Substitutions in a minibinder against a Roseimicrobium SRPBCC domain-containing protein

The target is an SRPBCC domain-containing protein from Roseimicrobium.

Target sequence: MSTIAATETPQVLKLTHRFPATCEQVFAAFSSYENLAAWFGPEDCSVTEGFVDFREGGNFLLNMKSPRGLFIVGGTYKKIESPHQLEYTWQWKDDPDWENLESIVQLEFVSVGDETEVRMTQTGFPNSDSYAGHVHGWTSGWTCLAAYLEKQGEGAE

Starting binder: SKEINAHVAKTLALAAEVKKEMGENPTTDDTKDLVEKMKKNIGEIPKFIAELRKKQAAGDEDGAIPELFKTLEASFKLAKNFHQWQTKLAEAQ

Predicted structure:
């Protein structure tokens, strides 16, 4: 008889989304504090301040405001292969459940015609509530990224 | 610089003090001096970030950014704790 928690699904987040922008444009949205701060977070959240050291081994830290309060997220870049691959750790710095945990976000940027398909994988969630919250949060975040990229494309016309 | 090092030391000491006080039952008047210290330190965050950005733009020649990042994290936690503490204080009234 298995004693593994049967109520836990395999907690591997996988999301795919297509953006009407090139891989270079989509990748650039992740490559600086200024760009991240312009779109990052669910639709009802915003980055209020932070620092991004965008290099392999570099750290990022973002202070975020939402209707539910203030949140601090940070991590370390593990792989930066512009414009096709990005990998970084992900930790909520204000949440004890994340304190001794290494969640990893992996992004693949794939050209599909003149658009980009972003394939996201995230592992290392501390529990199913965190997993479900991130599915919701990233899905909402993709809406924000799409709007951001649309604005960038309008300036380039 | 000596200003950056002084700010680092003050931030870490204050973070430890706040963690102790916020882990106990905070009260209105007994913690007023701590609130004043928190407000002052939190108000310095934008300048500290500006210094980090200057070092980054200069290529981080002394390799100090990773260590200074720890102070930034402590500063953000202070700001979060300050907000939470004020909320708990308001609820106790």
């Amino acid at each position: 008889m298995s004693t593994i928690a049967a109520t836990e699904t395999p907690q591997v987040l996988k999301l795919t989304h297509r953006f009407p922008a090139t891989c270079e444009q989509v990748f650039a949205a992740f490559s600086s504090y200024e760009n991240l701060a312009a779109w990052f977070g669910p639709e009802d959240c915003s980055v209020t301040e932070g620092f991004v050291d965008f290099r392999e081994g570099g750290n990022f830290l973002l202070n975020m405001k939402s209707p539910r309060g203030l949140f601090i997220v940070g991590g370390t870049y593990k792989k930066i292969e512009s414009p096709h691959q990005l990998e970084y750790t992900w930790q909520w710095k204000d949440d004890p459940d994340w304190e001794n945990l290494e969640s990893i976000v992996q992004l693949e940027f794939v050209s599909v015609g003149d658009e980009t398909e972003v394939r996201m994988t995230q592992t290392g969630f501390p529990n199913s509530d965190s997993y479900a919250g991130h599915v919701h949060g990233w899905t909402s975040g993709w809406t924000c990224l799409a709007a951001y990229l649309e604005k960038q494309g309008e300036g380039a016309e | 610089s000596k200003e950056i090092n002084a700010h680092v030391a003050k931030t870490l000491a204050l973070a430890a003090e706040v963690k102790k006080e916020m882990g106990e039952n905070p009260t209105t008047d007994d913690t007023k001096d701590l609130v004043e210290k928190m407000k002052k330190n939190i108000g310095e965050i934008p300048k500290f970030i500006a210094e980090l950005r200057k070092k980054q733009a200069a290529g981080d020649e002394d390799g100090a950014i990773p260590e200074l990042f720890k102070t930034l994290e402590a500063s953000f936690k202070l700001a979060k704790n300050f907000h939470q503490w004020q909320t708990k204080l308001a609820e106790a009234q």

All structures and outcomes here were computed rather than measured, so every statement about binding is a prediction.

The first design put aspartate in place of the binder's Arg53, valine in place of Phe76 and leucine in place of Lys77, and it ranked far worse than the start. No reliable bound arrangement emerged. Phe76 had covered the target's Glu49, Gly50, Leu61, Leu62, Asn63 and Ile72, a patch that valine is probably too small to span. Arg53 and Lys77 had also touched the target, so the cause remained shared.

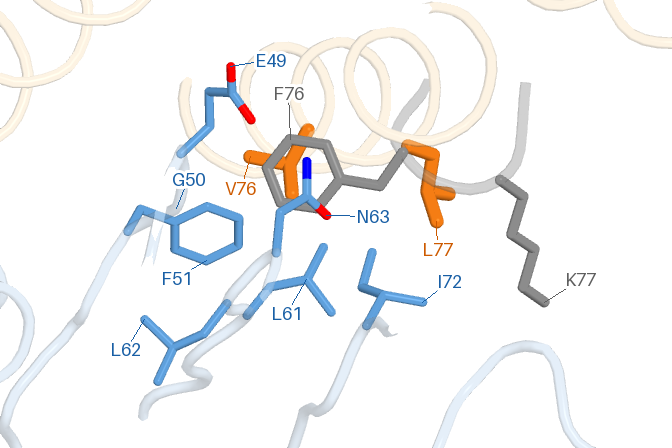
Valine at binder position 76 and leucine at 77 near the target's Leu61 and Ile72, with old side chains gray, new ones orange and target residues blue. In every panel, a dashed line is a polar contact in that particular model; the text counts only contacts that most of the models share.

With lysine in place of Glu36, alanine in place of Ser75 and aspartate in place of His83, the binder ranked about the same as the start. Positions 36 and 75 made no lasting contact. His83 had rested against the target's Leu70, whereas aspartate only grazed it and Gly69, suggesting that this contact mattered little.

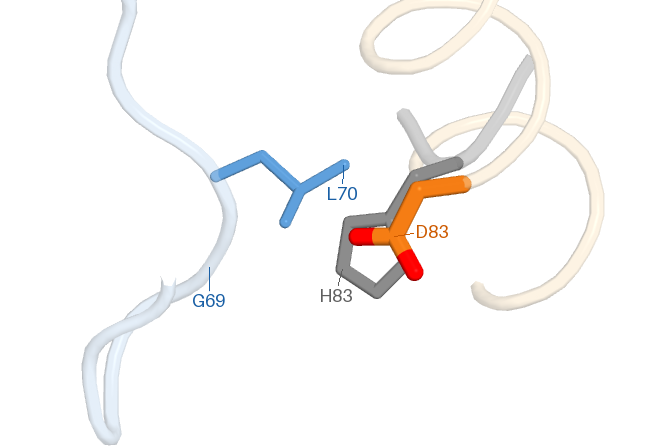
Aspartate in place of binder His83, near the target's Gly69 and Leu70.

Alanine in place of Pro46, valine in place of Ile49 and isoleucine in place of Phe69 gave a design that ranked far worse, with no dependable placement on the target. Pro46 had been outside the interface, and Ile49 had touched the target's Glu49. Phe69 had lain across the target's Phe51, Asn59, Phe60 and Leu61, where a branched side chain may substitute poorly for a flat ring.

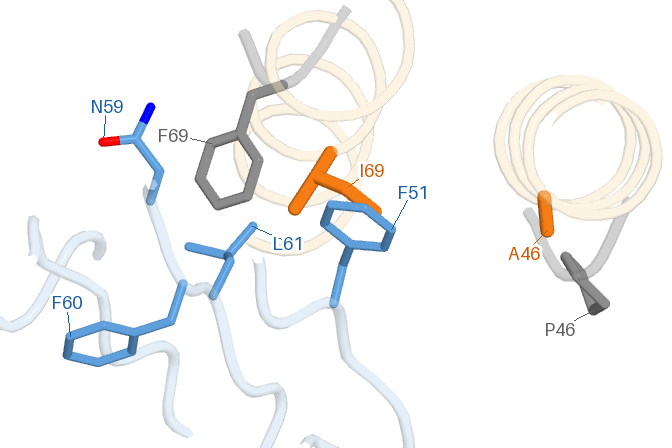
Isoleucine at binder position 69 and alanine at 46, overlaid on the earlier pose with the target's Phe51 and Leu61.

The next design carried tyrosine in place of Ile65, phenylalanine in place of Leu72 and lysine in place of Phe76. It ranked far worse. The binder sat differently, with Phe72 on much of the patch formerly under Phe76, and Tyr65 moved from the target's Phe51 to Asn59, Phe60, Leu61 and Lys93. Lys76 formed a salt bridge with the target's Asp94, which apparently could not compensate for the rearranged packing.

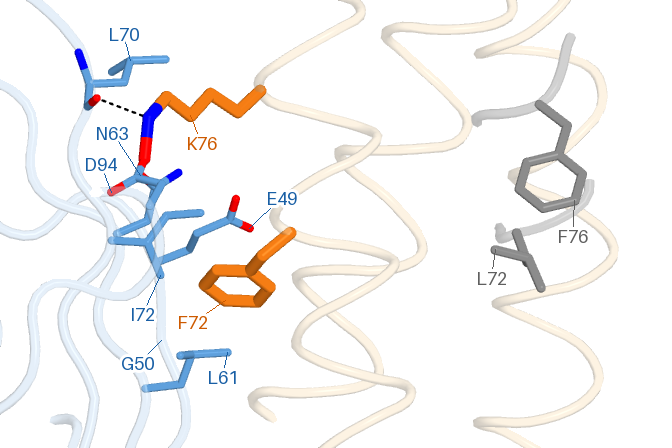
Lysine at binder position 76 and phenylalanine at 72, with the old binder overlaid on the new pose, near the target's Leu61 and Asp94.

Glutamate in place of Arg53, lysine in place of Ala79 and glutamine in place of His83 together ranked better, making this the best design so far. Ala79 had scarcely reached the target's Leu70, but lysine lay against it and formed a salt bridge with the target's Glu49. Its hydrocarbon stem and charged tip plausibly suited these two neighbors, although no substitution was tested alone. Gln83 kept the Leu70 contact, while Glu53 stayed on the target's Phe51 but lost arginine's contact with Tyr33 and its hydrogen bond to the Gly50 backbone.

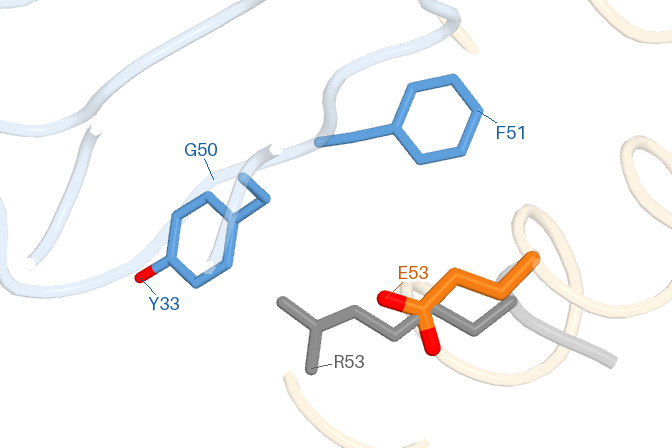
Glutamate in place of binder Arg53, near the target's Tyr33, Gly50 and Phe51.

On that background, tyrosine in place of Phe82 ranked better again and was carried forward. Neither ring made steady contact with the target, so the added hydroxyl presumably acted indirectly. Elsewhere, the binder's Glu3 and Leu68 met the target's Phe51, and its Lys10 paired with the target's Glu49. Leu52, Glu53 and Gln56 of the binder's second helix left Phe51. The contacts did not reveal why this shift occurred.

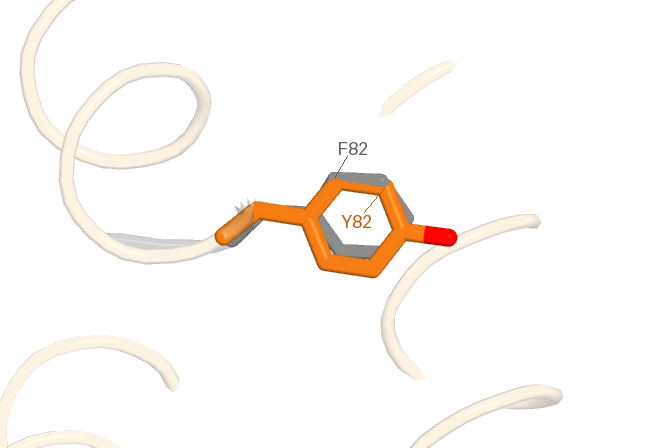
Tyrosine in place of binder Phe82, with no target residue close enough to draw.

A design with asparagine in place of Lys39, lysine in place of Glu51 and tyrosine in place of Phe69 ranked far worse than the best design so far. Only position 69 touched the target. Tyrosine hydrogen-bonded to the target's Lys93 and kept Asn59 and Leu61, but lost Phe51, Asp53 and Phe60. The binder's Glu3 and Lys10 also disengaged. Accommodating the hydroxyl may have drawn the ring off its seat.

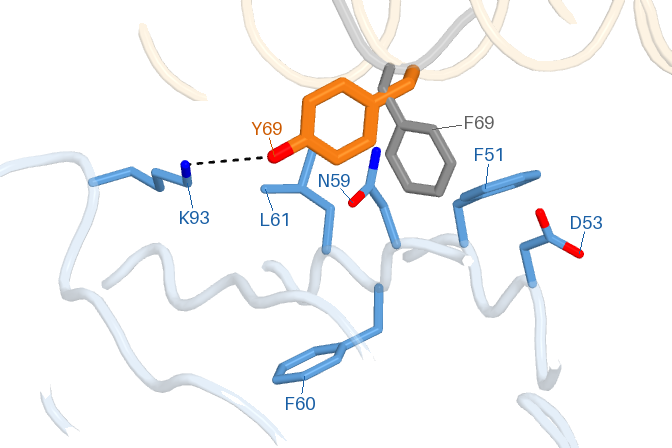
Tyrosine in place of binder Phe69, near the target's Phe51, Leu61 and Lys93.

Aspartate in place of Leu68, methionine in place of Phe69 and glutamine in place of Lys79 left the binder ranking worse. Asp68 lost leucine's contact with the target's Phe51, as might be expected of a short, charged side chain beside an aromatic ring. Met69 preserved most of the old packing, and Gln79 exchanged the salt bridge with the target's Glu49 for a hydrogen bond to Asn63. Any of these could have contributed.

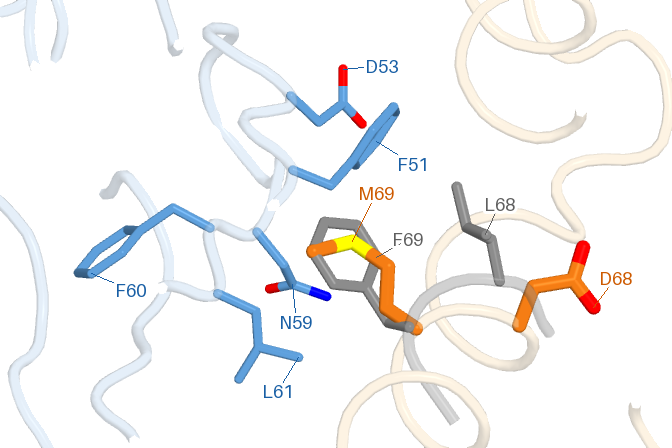
Methionine at binder position 69 and aspartate at 68, near the target's Phe51 and Leu61.

Glutamate in place of Asp62 left the ranking essentially unchanged and was not kept. The substitution preserved the charge, and neither side chain engaged the target steadily.

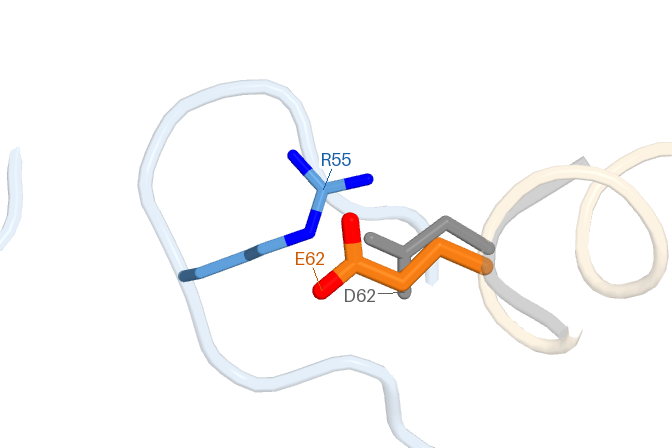
Glutamate in place of binder Asp62, with the target's Arg55.

Arginine in place of Glu61 also ranked about level and was set aside. Even a charge reversal was tolerated here, probably because the position stayed outside the interface.

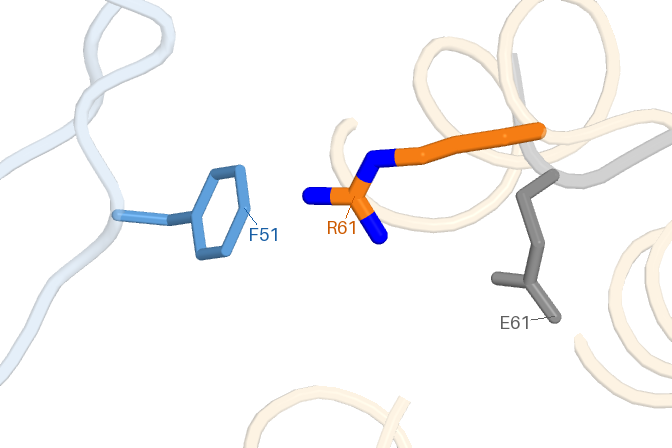
Arginine in place of binder Glu61, with the target's Phe51.

With tyrosine in place of Glu3, the design ranked worse. Glutamate had leaned on the target's Phe51, but tyrosine found no stable partner despite its aromatic ring. The binder's Lys10 salt bridge and Leu68 contact disappeared, and Leu52 and Glu53 returned to Phe51. The substitution seemed to undo the arrangement that had come with Tyr82.

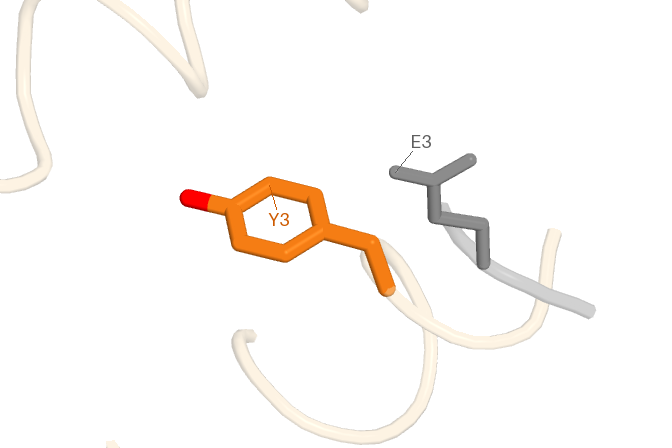
Tyrosine in place of binder Glu3, with the old binder overlaid on the new pose and no target residue in range.

Leucine in place of His7, alanine in place of Phe69 and tryptophan in place of Phe76 ranked far worse. Leucine's side chain could not replace histidine's hydrogen bond to the target's Gly50 backbone, and Ala69 merely brushed the target's Asn59 and Leu61. Trp76 covered the same patch as phenylalanine and added a hydrogen bond to the target's Glu49, so the losses at 7 and 69 were the likelier causes.

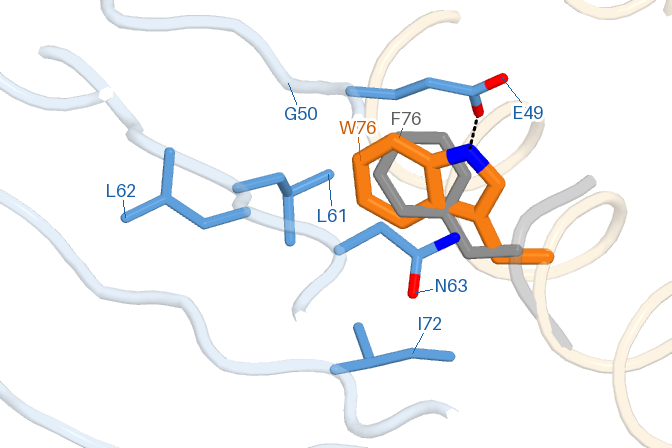
Tryptophan in place of binder Phe76, near the target's Glu49, Leu61 and Ile72.

The binder ranked worse with lysine in place of His7, glycine in place of Asp33 and glutamate in place of Lys47. Again the hydrogen bond to the target's Gly50 vanished, along with the contacts of the binder's Glu3, Lys10 and Leu68. Positions 33 and 47 lay outside the interface, though glycine might have loosened its helix.

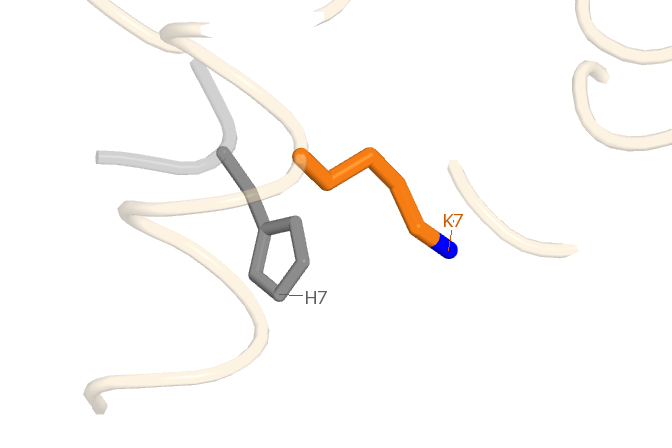
Lysine in place of binder His7, with the old binder overlaid on the new pose and no target residue in range.

Tyrosine in place of Asp62, leucine in place of Phe76 and valine in place of Lys80 ranked worse. The binder shifted, and Tyr62 stayed clear of the target. Leu76 held the target's Glu49, Leu61 and Asn63 but no longer reached Gly50, Leu62 or Ile72. Val80 still touched the target's Leu70, but could supply neither lysine's hydrogen bond to that backbone nor its salt bridge with Asp94. Both losses probably mattered.

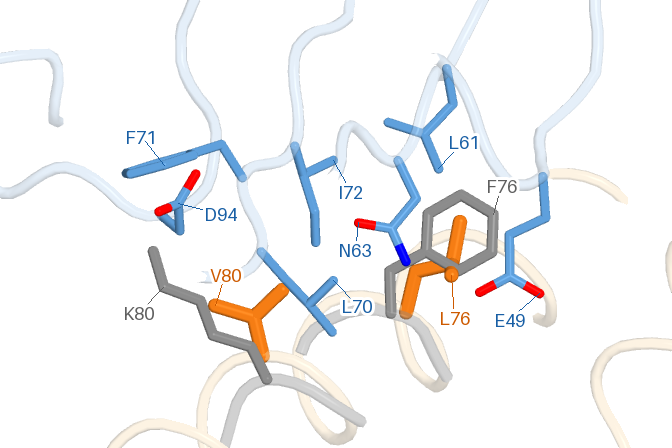
Leucine at binder position 76 and valine at 80, near the target's Leu61, Leu70 and Asp94.

A design with lysine in place of Glu17, alanine in place of Lys79 and tyrosine in place of Gln83 ranked worse. Position 17 made no steady contact, and Tyr83 kept touching the target's Leu70. Ala79 hardly reached Leu70 and lost the salt bridge to the target's Glu49, as did the binder's Lys10. This supported a role for Lys79 without isolating it.

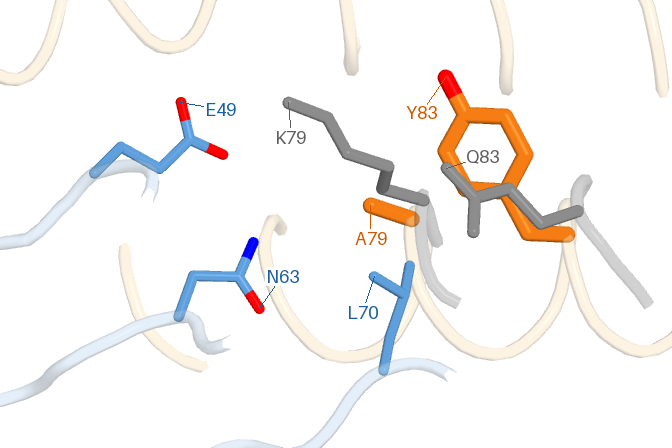
Alanine at binder position 79 and tyrosine at 83, near the target's Glu49 and Leu70.

The best design overall carried Glu53, Lys79, Tyr82 and Gln83. It ranked far better than the start, and its interface was predicted with confidence.

Final binder: SKEINAHVAKTLALAAEVKKEMGENPTTDDTKDLVEKMKKNIGEIPKFIAELEKKQAAGDEDGAIPELFKTLEASFKLKKNYQQWQTKLAEAQ

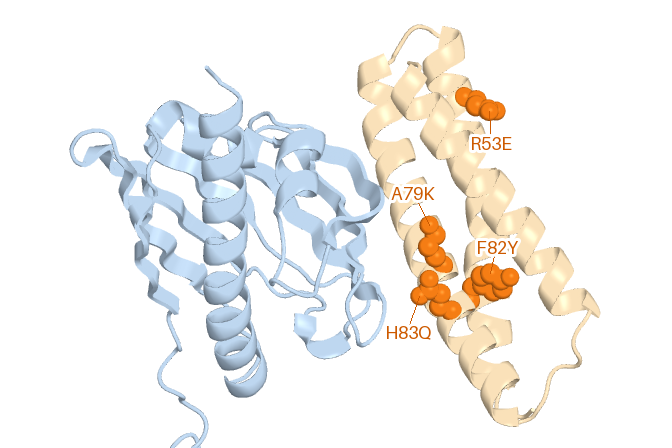
The final complex, with the target pale blue, the binder pale orange and the substituted side chains as orange spheres.

The predictions favored a binder whose third helix laid broad hydrophobic side chains across the target's strands: Phe69 over Phe51 and Asn59 to Leu61, and Phe76 between Gly50 and Ile72, with Ile65, Leu68 and Leu72 around the target's Phe51. At the edges they favored long positive side chains, with binder Lys10 and Lys79 meeting the target's Glu49 and Lys80 meeting its Asp94. Glu3 and His7 on the first helix were best retained, as was Tyr82 away from the target, while positions 61 and 62 tolerated the charged replacements tested alone. The changes to avoid were smaller side chains at 69 or 76, tyrosine at 3 or 69, a charge at 68 or 76, and loss of the lysines at 79 or 80, although most of these were tested only alongside other substitutions.